Side-chain changes in a minibinder against a Holdemanella SIS domain-containing protein

The target was an SIS domain-containing protein from Holdemanella. Its site combined a β-strand with a neighbouring surface formed by several helices. Every structure and binding outcome described here was computed, and none was measured.

Target sequence, which may be one domain of the protein: MTIRNINVEQLNVILSLIQNAKHVLVCAVGNTIPVVLDCMFKFNEIGISTFTSTIWENQASYALGLDSNDVVIAISNSGESSQVLAVFREMKKRHVHTIGITNTLEDSQDQISQCEELYASLKV

Starting binder, 82 residues: SRSVEETLEEGLGRVMERHGIELGVLDPRARYADIPFRDEAHLRRLLRLLLKMVLIYRNAIEAGEATVEATEAELEAPDDDQ

Here is the predicted structure of the unmutated complex.
């Protein structure tokens, strides 16, 4: 048995969640905004109701209305991630399905250490 | 014969392996997946692949059929800008 089958089963779950979500929020700030606007446009083109905004407060307000039938895709990038992480943590508390897409460095052995370092930086 | 989901899993798995796509650390108690990206160009490619995978999943489930070769070919196809 290969690790590939386990990973693909989990991916099918994620794809099913996105396909069947009543609402999808894509949450990001800063330089990632153009990427998530493009994502919103393309998902809506295939009939998946997707929201984002160039204004953080609109993303946050939208997030507060979500429930377990919905999905949040939270994109975290260094230097501007505290707002995204706040939404991410709130959605997890409310049992909204969340998919985190996080910036990592090429050195994959240090992923956890670098993520914790980024979180500490953001809390300042 | 194999189920649609099993056939999708094989095709998706081949593309994921080829592109080095991995799900991050999964915490089943947290109901999330974590997908790593390195830079903006990589992020754009990941989101485009995610979009393609959702569409392929939908079409295969609605049709009740899939093949590994067709699934792989659709994921590897260049963007439709013609």
């Amino acid at each position: 048995m290969t690790i590939r089958n386990i990973n693909v089963e989990q991916l099918n779950v994620i794809l099913s969640l996105i396909q069947n979500a009543k609402h999808v929020l894509v949450c990001a700030v800063g330089n990632t905004i153009p990427v998530v606007l493009d994502c919103m446009f393309k998902f809506n083109e295939i009939g998946i109701s997707t929201f984002t905004s160039t204004i953080w407060e609109n993303q946050a307000s939208y997030a507060l209305g979500l429930d377990s039938n919905d999905v949040v895709i939270a994109i975290s990038n260094s230097g501007e991630s505290s707002q995204v992480l706040a939404v991410f943590r709130e959605m997890k508390k409310r049992h909204v399905h969340t998919i985190g897409i996080t910036n990592t460095l090429e050195d994959s052995q240090d992923q956890i250490s670098q993520c914790e370092e980024l979180y500490a930086s953001l809390k300042v | 014969s194999r189920s649609v989901e099993e056939t999708l899993e094989e095709g998706l798995g081949r593309v994921m392996e080829r592109h080095g796509i991995e799900l991050g650390v999964l915490d089943p108690r947290a109901r999330y997946a974590d997908i790593p990206f390195r830079d903006e160009a990589h992020l754009r490619r990941l989101l485009r692949l995610l979009l393609k995978m959702v569409l392929i999943y939908r079409n295969a489930i609605e049709a009740g059929e899939a093949t590994v070769e067709a699934t792989e070919a659709e994921l590897e196809a260049p963007d439709d800008d013609q």

The binder met the site with two helices and the loop and strand between them. Each trial was made from, and compared with, the best design so far, called the baseline.

In the first trial, R58L made the binder stick far less tightly in the prediction. R58, in the second helix, had lain against target Q19 and hydrogen-bonded to both Q19 and the backbone of target I46. A leucine side chain cannot form those bonds, which probably explains the loss, although the variant could not be placed reliably on the target.

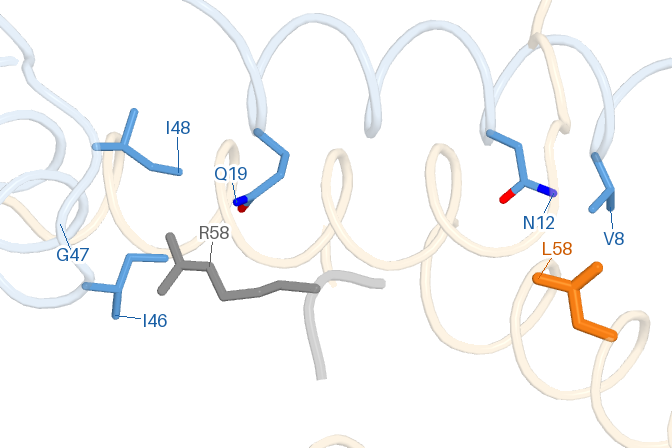
R58L laid onto the earlier pose near target Q19 and I46, with the old side chain gray, the new one orange and target residues blue. Each close-up shows one of several predicted models, with close polar atoms joined by dashes; the text follows the consensus of the predictions, so the two can differ.

In models of the complex, the I35L variant bound far less favorably than the baseline. I35, in the binder's strand, had formed backbone hydrogen bonds with target G100 and T102 while resting against I101. The variant's pose was uncertain, but leucine lacks the β-branching that favors an extended backbone, so it may have unsettled the strand pairing.

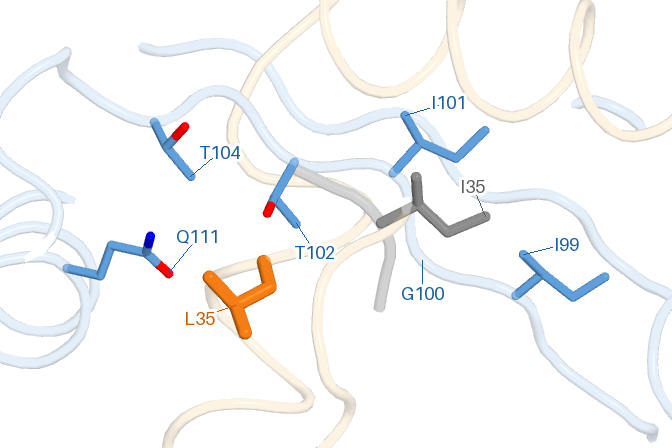
I35L laid onto the earlier pose beside target G100, I101 and T102.

Judged against the baseline, the M53L variant's predicted hold was looser. Both side chains reached target L11 and L15 from the second helix. Elsewhere, binder Y57 gained a hydrogen bond to target S16, but binder R31 and A33 lost their backbone bonds to target T98, and binder E9 its bond to target N12. Replacing the flexible methionine may have shifted the binder's seating.

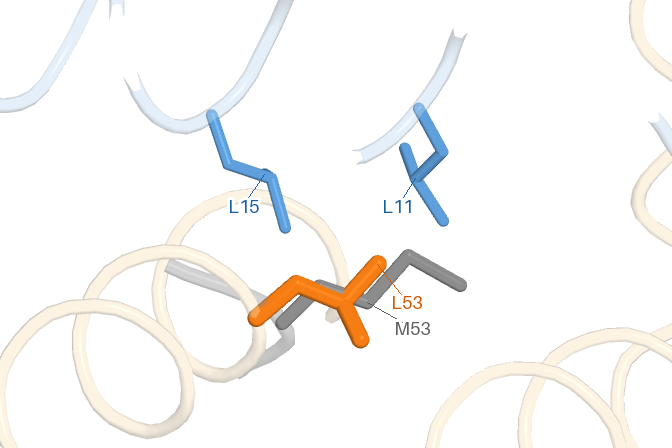
M53L beside target L11 and L15.

After D34E, the binder was predicted to hold on about as tightly as the baseline. In the strand, D34 had only grazed target G100 and T102. The longer glutamate made fuller contact with T102, but extending the acid brought no evident benefit, and the change was not kept.

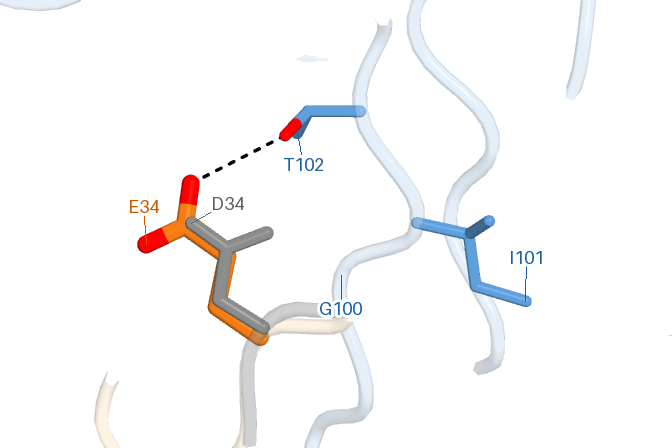
D34E beside target G100, I101 and T102.

The effect of D34P was to weaken the modelled interaction. Proline touched target T102 and C115, and binder R44 gained a salt bridge to target D38. However, binder Y32 and A33 lost side-chain contact with target T98 and I14, respectively. Proline restricts the backbone and may have distorted this stretch of strand.

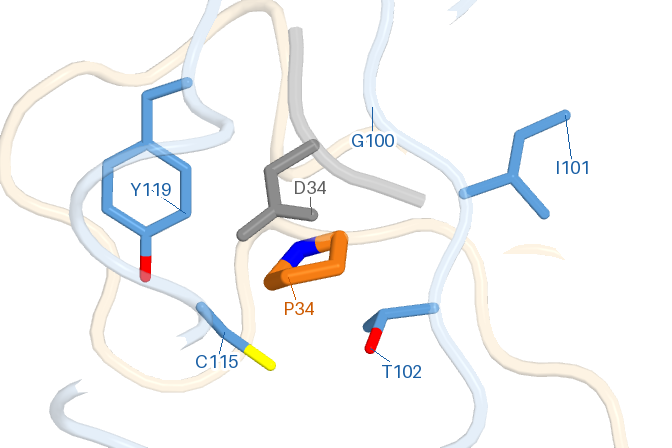
D34P with target T102, C115 and Y119.

Put simply, M53W made the binder stick less tightly in the prediction. No dependable pose emerged, so the new contacts were unknown. The rigid indole may have been too bulky for the space beside target L11 and L15. Together with M53L, this suggested that shape mattered here as well as hydrophobicity.

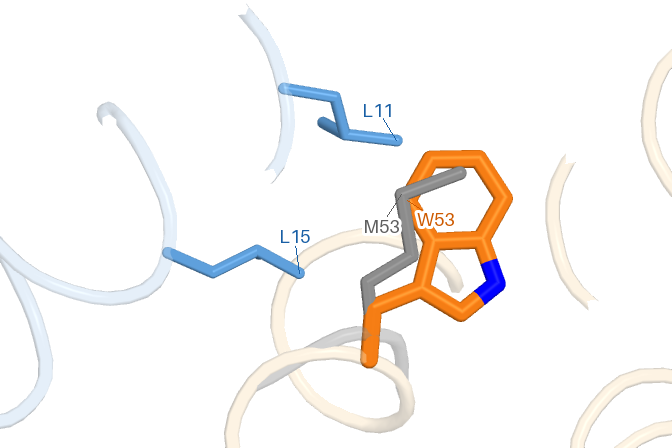
M53W beside target L11 and L15.

In the computed complex, the L50F variant bound less favorably than the baseline. L50, in the second helix, had sat against target I18 and F43. Phenylalanine kept I18 but exchanged F43 for target I14, and binder M53 lost touch with target L11. The larger ring probably disturbed the fit between the helices.

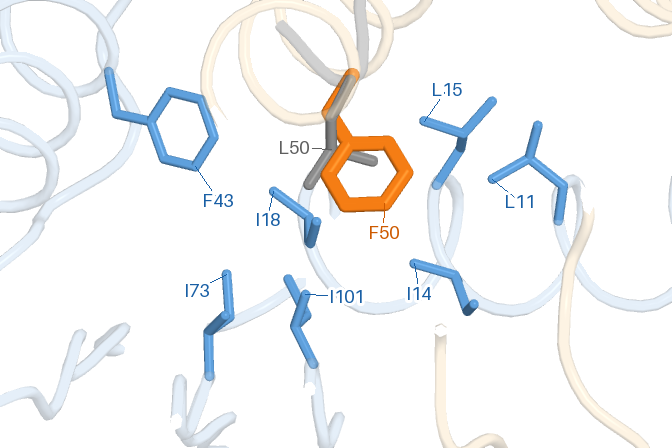
L50F among target I14, I18 and F43.

The E17D variant's predicted hold was neither firmer nor looser than the baseline's. E17, in the first helix, had lain along target R4 and formed a salt bridge with it. The shorter aspartate kept only the salt bridge, suggesting that the extra contact mattered little. The starting design remained the baseline.

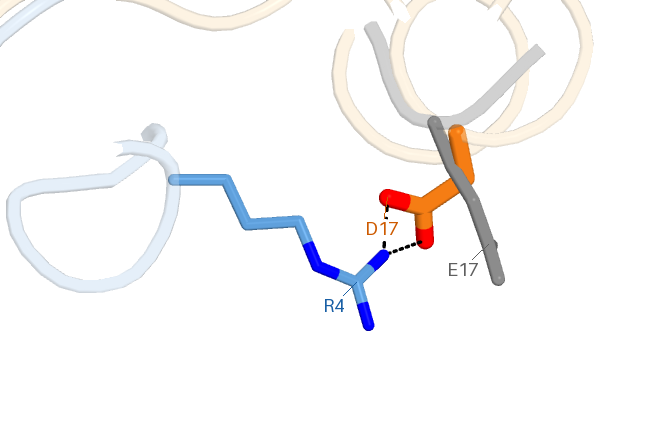
E17D near target R4, with the old binder laid onto the new pose.

After D34L, the binder was predicted to hold on more tightly than the baseline. Where aspartate had skimmed the target strand, leucine settled against target G100, I112, C115 and Y119. This largely nonpolar patch probably suited leucine better than either acid, and leucine reached it without proline's backbone restriction. D34L was carried forward.

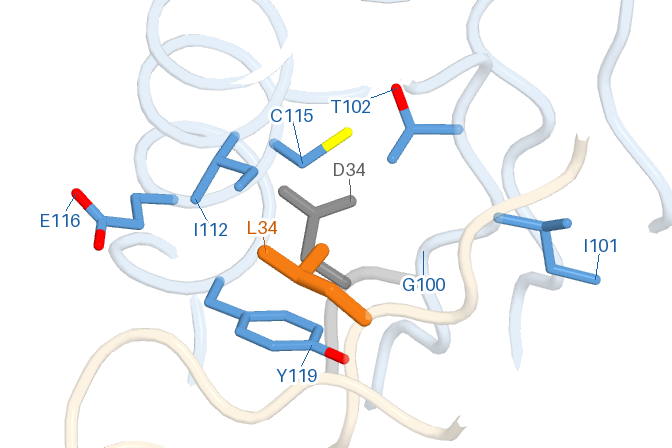
D34L with target G100, I112, C115 and Y119.

The change Y57L greatly weakened the modelled interaction. From the second helix, tyrosine had spanned target L15, S16 and Q19, whereas leucine reached only L15. Binder L50 also parted from target F43, and binder E5 lost a backbone hydrogen bond to target N12. The long, polar-tipped ring appeared to suit this mixed surface and help seat the helix.

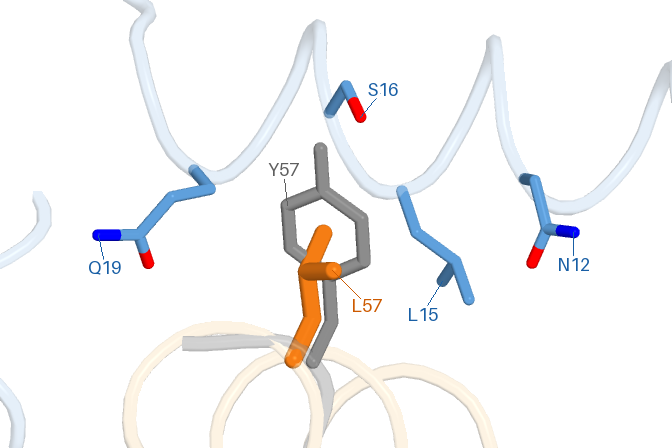
Y57L beside target L15, S16 and Q19.

F37Y left the binder sticking much as before in the prediction. Either ring, projecting from the strand, contacted target I75, I101, T102 and N103. A backbone hydrogen bond to target T104 was lost, but the preserved aromatic contacts were apparently sufficient. Phenylalanine was retained.

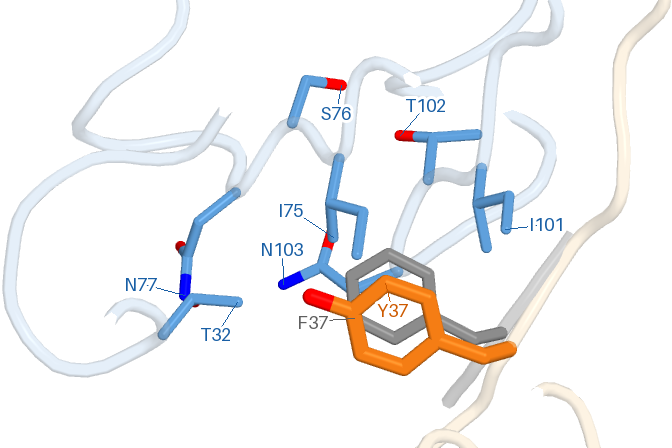
F37Y among target I75, I101, T102 and N103.

In models of the complex, the L47H variant bound less favorably than the baseline. L47, in the second helix, had touched target C39. Histidine instead met target V35 and D38, hydrogen-bonding to the latter, while binder E40 lost contact with V35. The new bond probably did not repay the cost of putting a polar ring in a hydrophobic position.

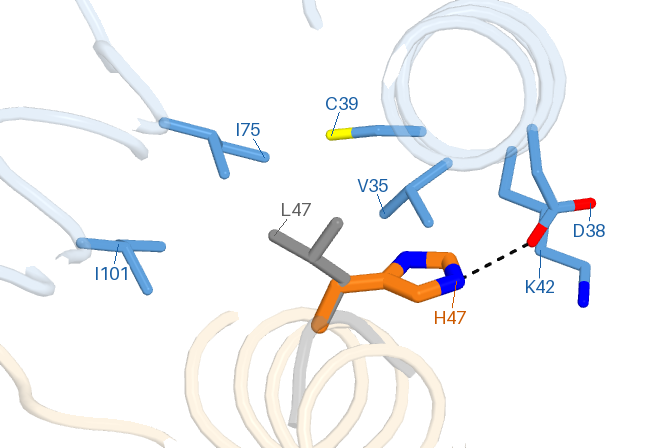
L47H near target V35, D38 and C39.

With I35V and D81H together, the predicted hold was about as firm as the baseline's, and neither change was kept. Valine preserved the backbone bonds to target G100 and T102 but fell short of I101. Near the binder's C-terminus, histidine gave up the salt bridge from D81 to target K42. The changes were not separated, but the contrast with I35L was consistent with a preference for β-branching.

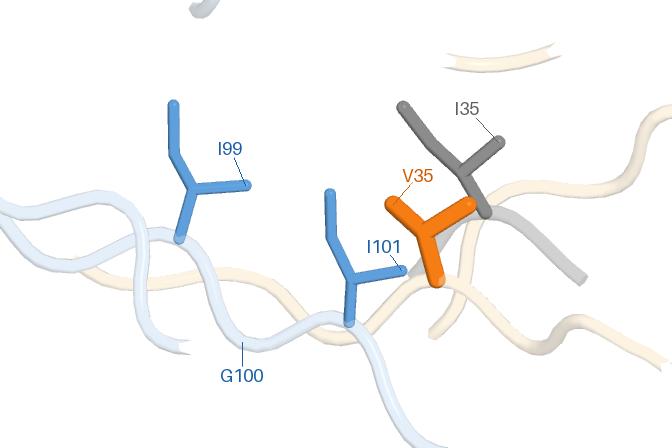
I35V beside target I99, G100 and I101.

After V25P, the binder was expected to hold on about as tightly as the baseline. The loop valine had no lasting target contact, whereas proline met target Y119. Losses elsewhere, including the backbone bond between binder F37 and target T104 and salt bridges to target R4 and K42, may have offset this. The baseline was unchanged.

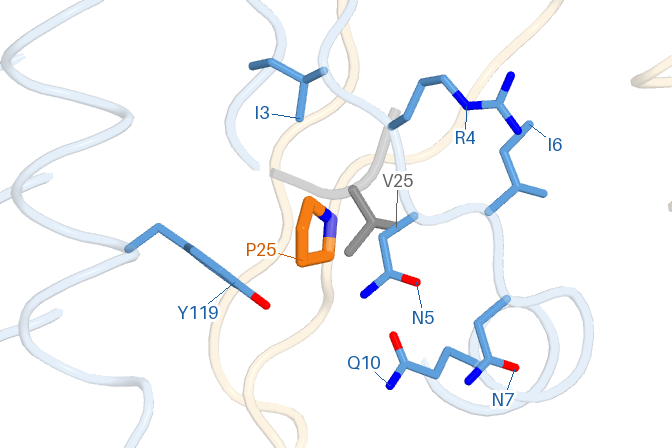
V25P with target N7, Q10 and Y119.

The effect of L23A was to weaken the predicted interaction. This loop leucine had rested against target N7 and L11, with a backbone hydrogen bond to N7. Alanine merely brushed target N7 and Q10, suggesting that the larger side chain helped anchor the loop to the target helix.

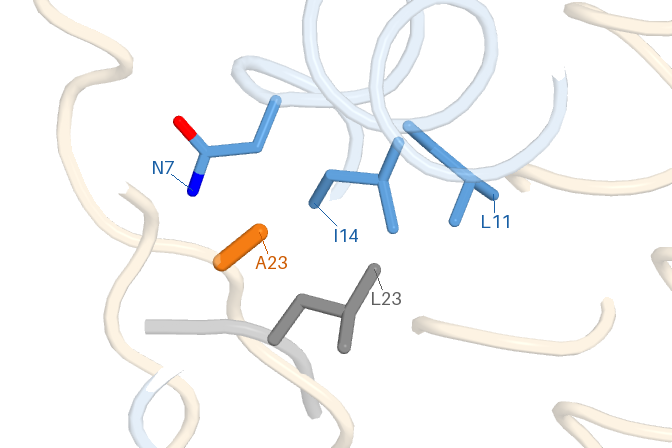
L23A near target N7, L11 and I14.

In the prediction, E17S left the binder sticking just about as before, and it was not kept. Serine lost the salt bridge to target R4 and found no steady partner, while binder E22 came into contact with R4. As with E17D, this position appeared to contribute little.

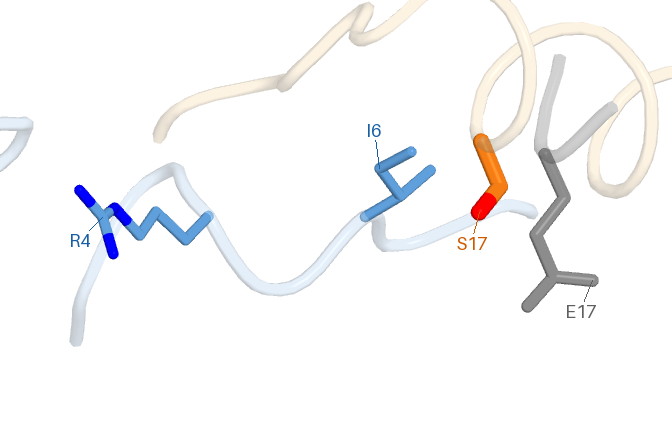
E17S near target R4 and I6.

In the computed complex, the A30G variant bound about as favorably as the baseline. The loop alanine had made no consistent contact, and glycine came only marginally within reach of target Q10, V13 and L17. Removing the methyl group apparently cost little, and alanine stayed.

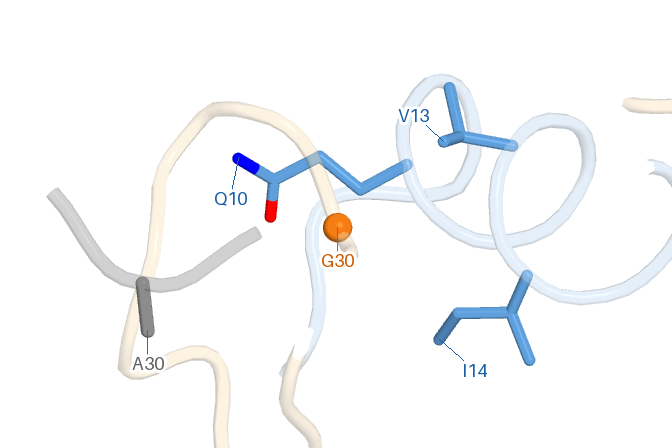
A30G near target Q10, V13 and I14, with the old binder laid onto the new pose.

Judged against the baseline, the G24R variant's predicted hold was far firmer. The loop glycine had grazed target N7, while arginine lightly touched target I112 and E116. Among other shifts, binder Y32 gained contact with target K92, binder L46 met target I101, and binder I35 moved from I101 to target I99. These contacts did not explain so large a gain, although a less flexible loop or attraction to the acidic E116 may have contributed. G24R joined D34L in the baseline.

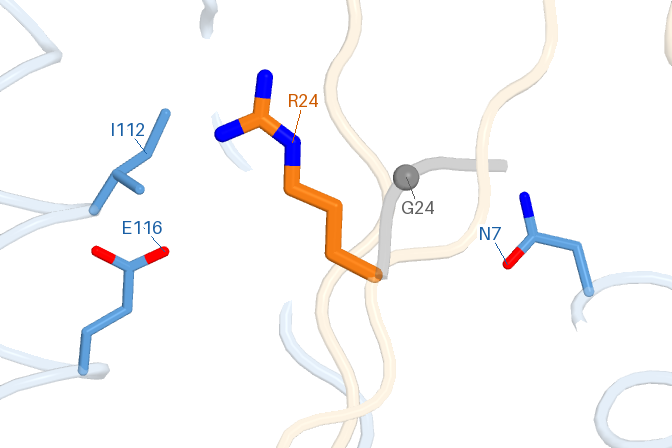
G24R with target N7, I112 and E116.

After L12F and L51V together, the binder was predicted to hold on more tightly than the baseline. In the first helix, phenylalanine kept the contact with target L11 and extended it to L15. In the second, valine retained leucine's contacts with target K42, F43 and I46, while binder L47 and V54 gained contact with target C39 and I46, respectively. The helices may have fitted more closely, but neither change could be credited alone. Both were kept.

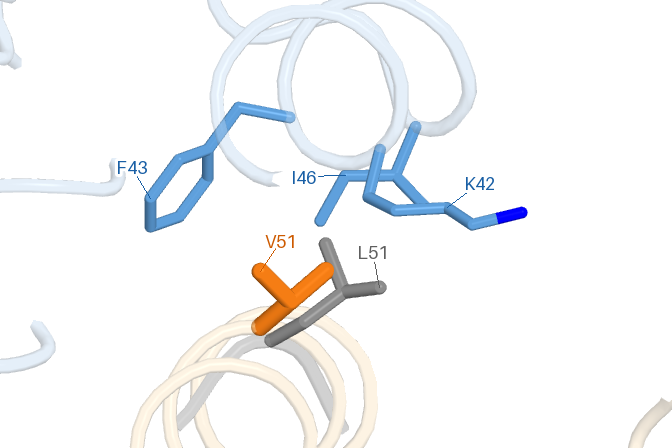
L51V beside target K42, F43 and I46.

The best design overall carried L12F, G24R, D34L and L51V. It was predicted to bind far more favorably than the start, and its interface was modelled with confidence.

Final binder: SRSVEETLEEGFGRVMERHGIELRVLDPRARYALIPFRDEAHLRRLLRLLVKMVLIYRNAIEAGEATVEATEAELEAPDDDQ

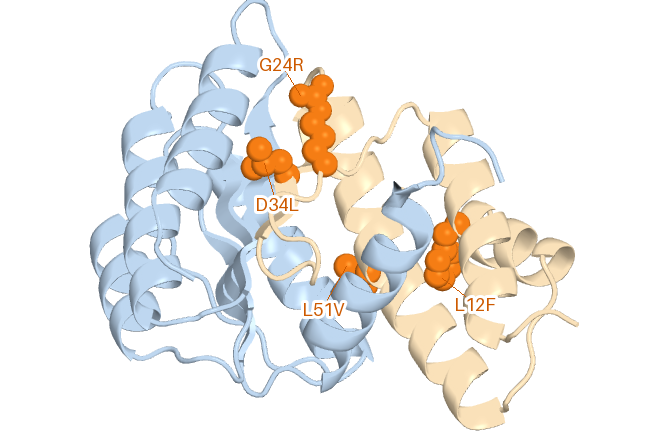
The final complex, with the target pale blue, the binder pale orange and the side chains that differ from the start as orange spheres.

Overall, the predictions favored a binder strand paired with the target backbone from T98 to T104. Along the binder's strand, they favored leucine at 34 facing the patch around target I112 and C115, a β-branched residue at 35, and either phenylalanine or tyrosine at 37. In the preceding loop, they favored leucine at 23 and, for unclear reasons, arginine at 24.

Against the target helices, the predictions favored well-fitted nonpolar side chains at binder L47, L50 and M53, along with F12 and V51 as a pair. Binder Y57 across target L15 and S16, and binder R58 hydrogen-bonded to target Q19 and the I46 backbone, appeared especially important. Binder positions 17, 25 and 30 tolerated the changes tried. The changes to avoid were leucine at 35, 57 or 58 above all, followed by proline at 34, alanine at 23, histidine at 47, phenylalanine at 50, and leucine or tryptophan at 53.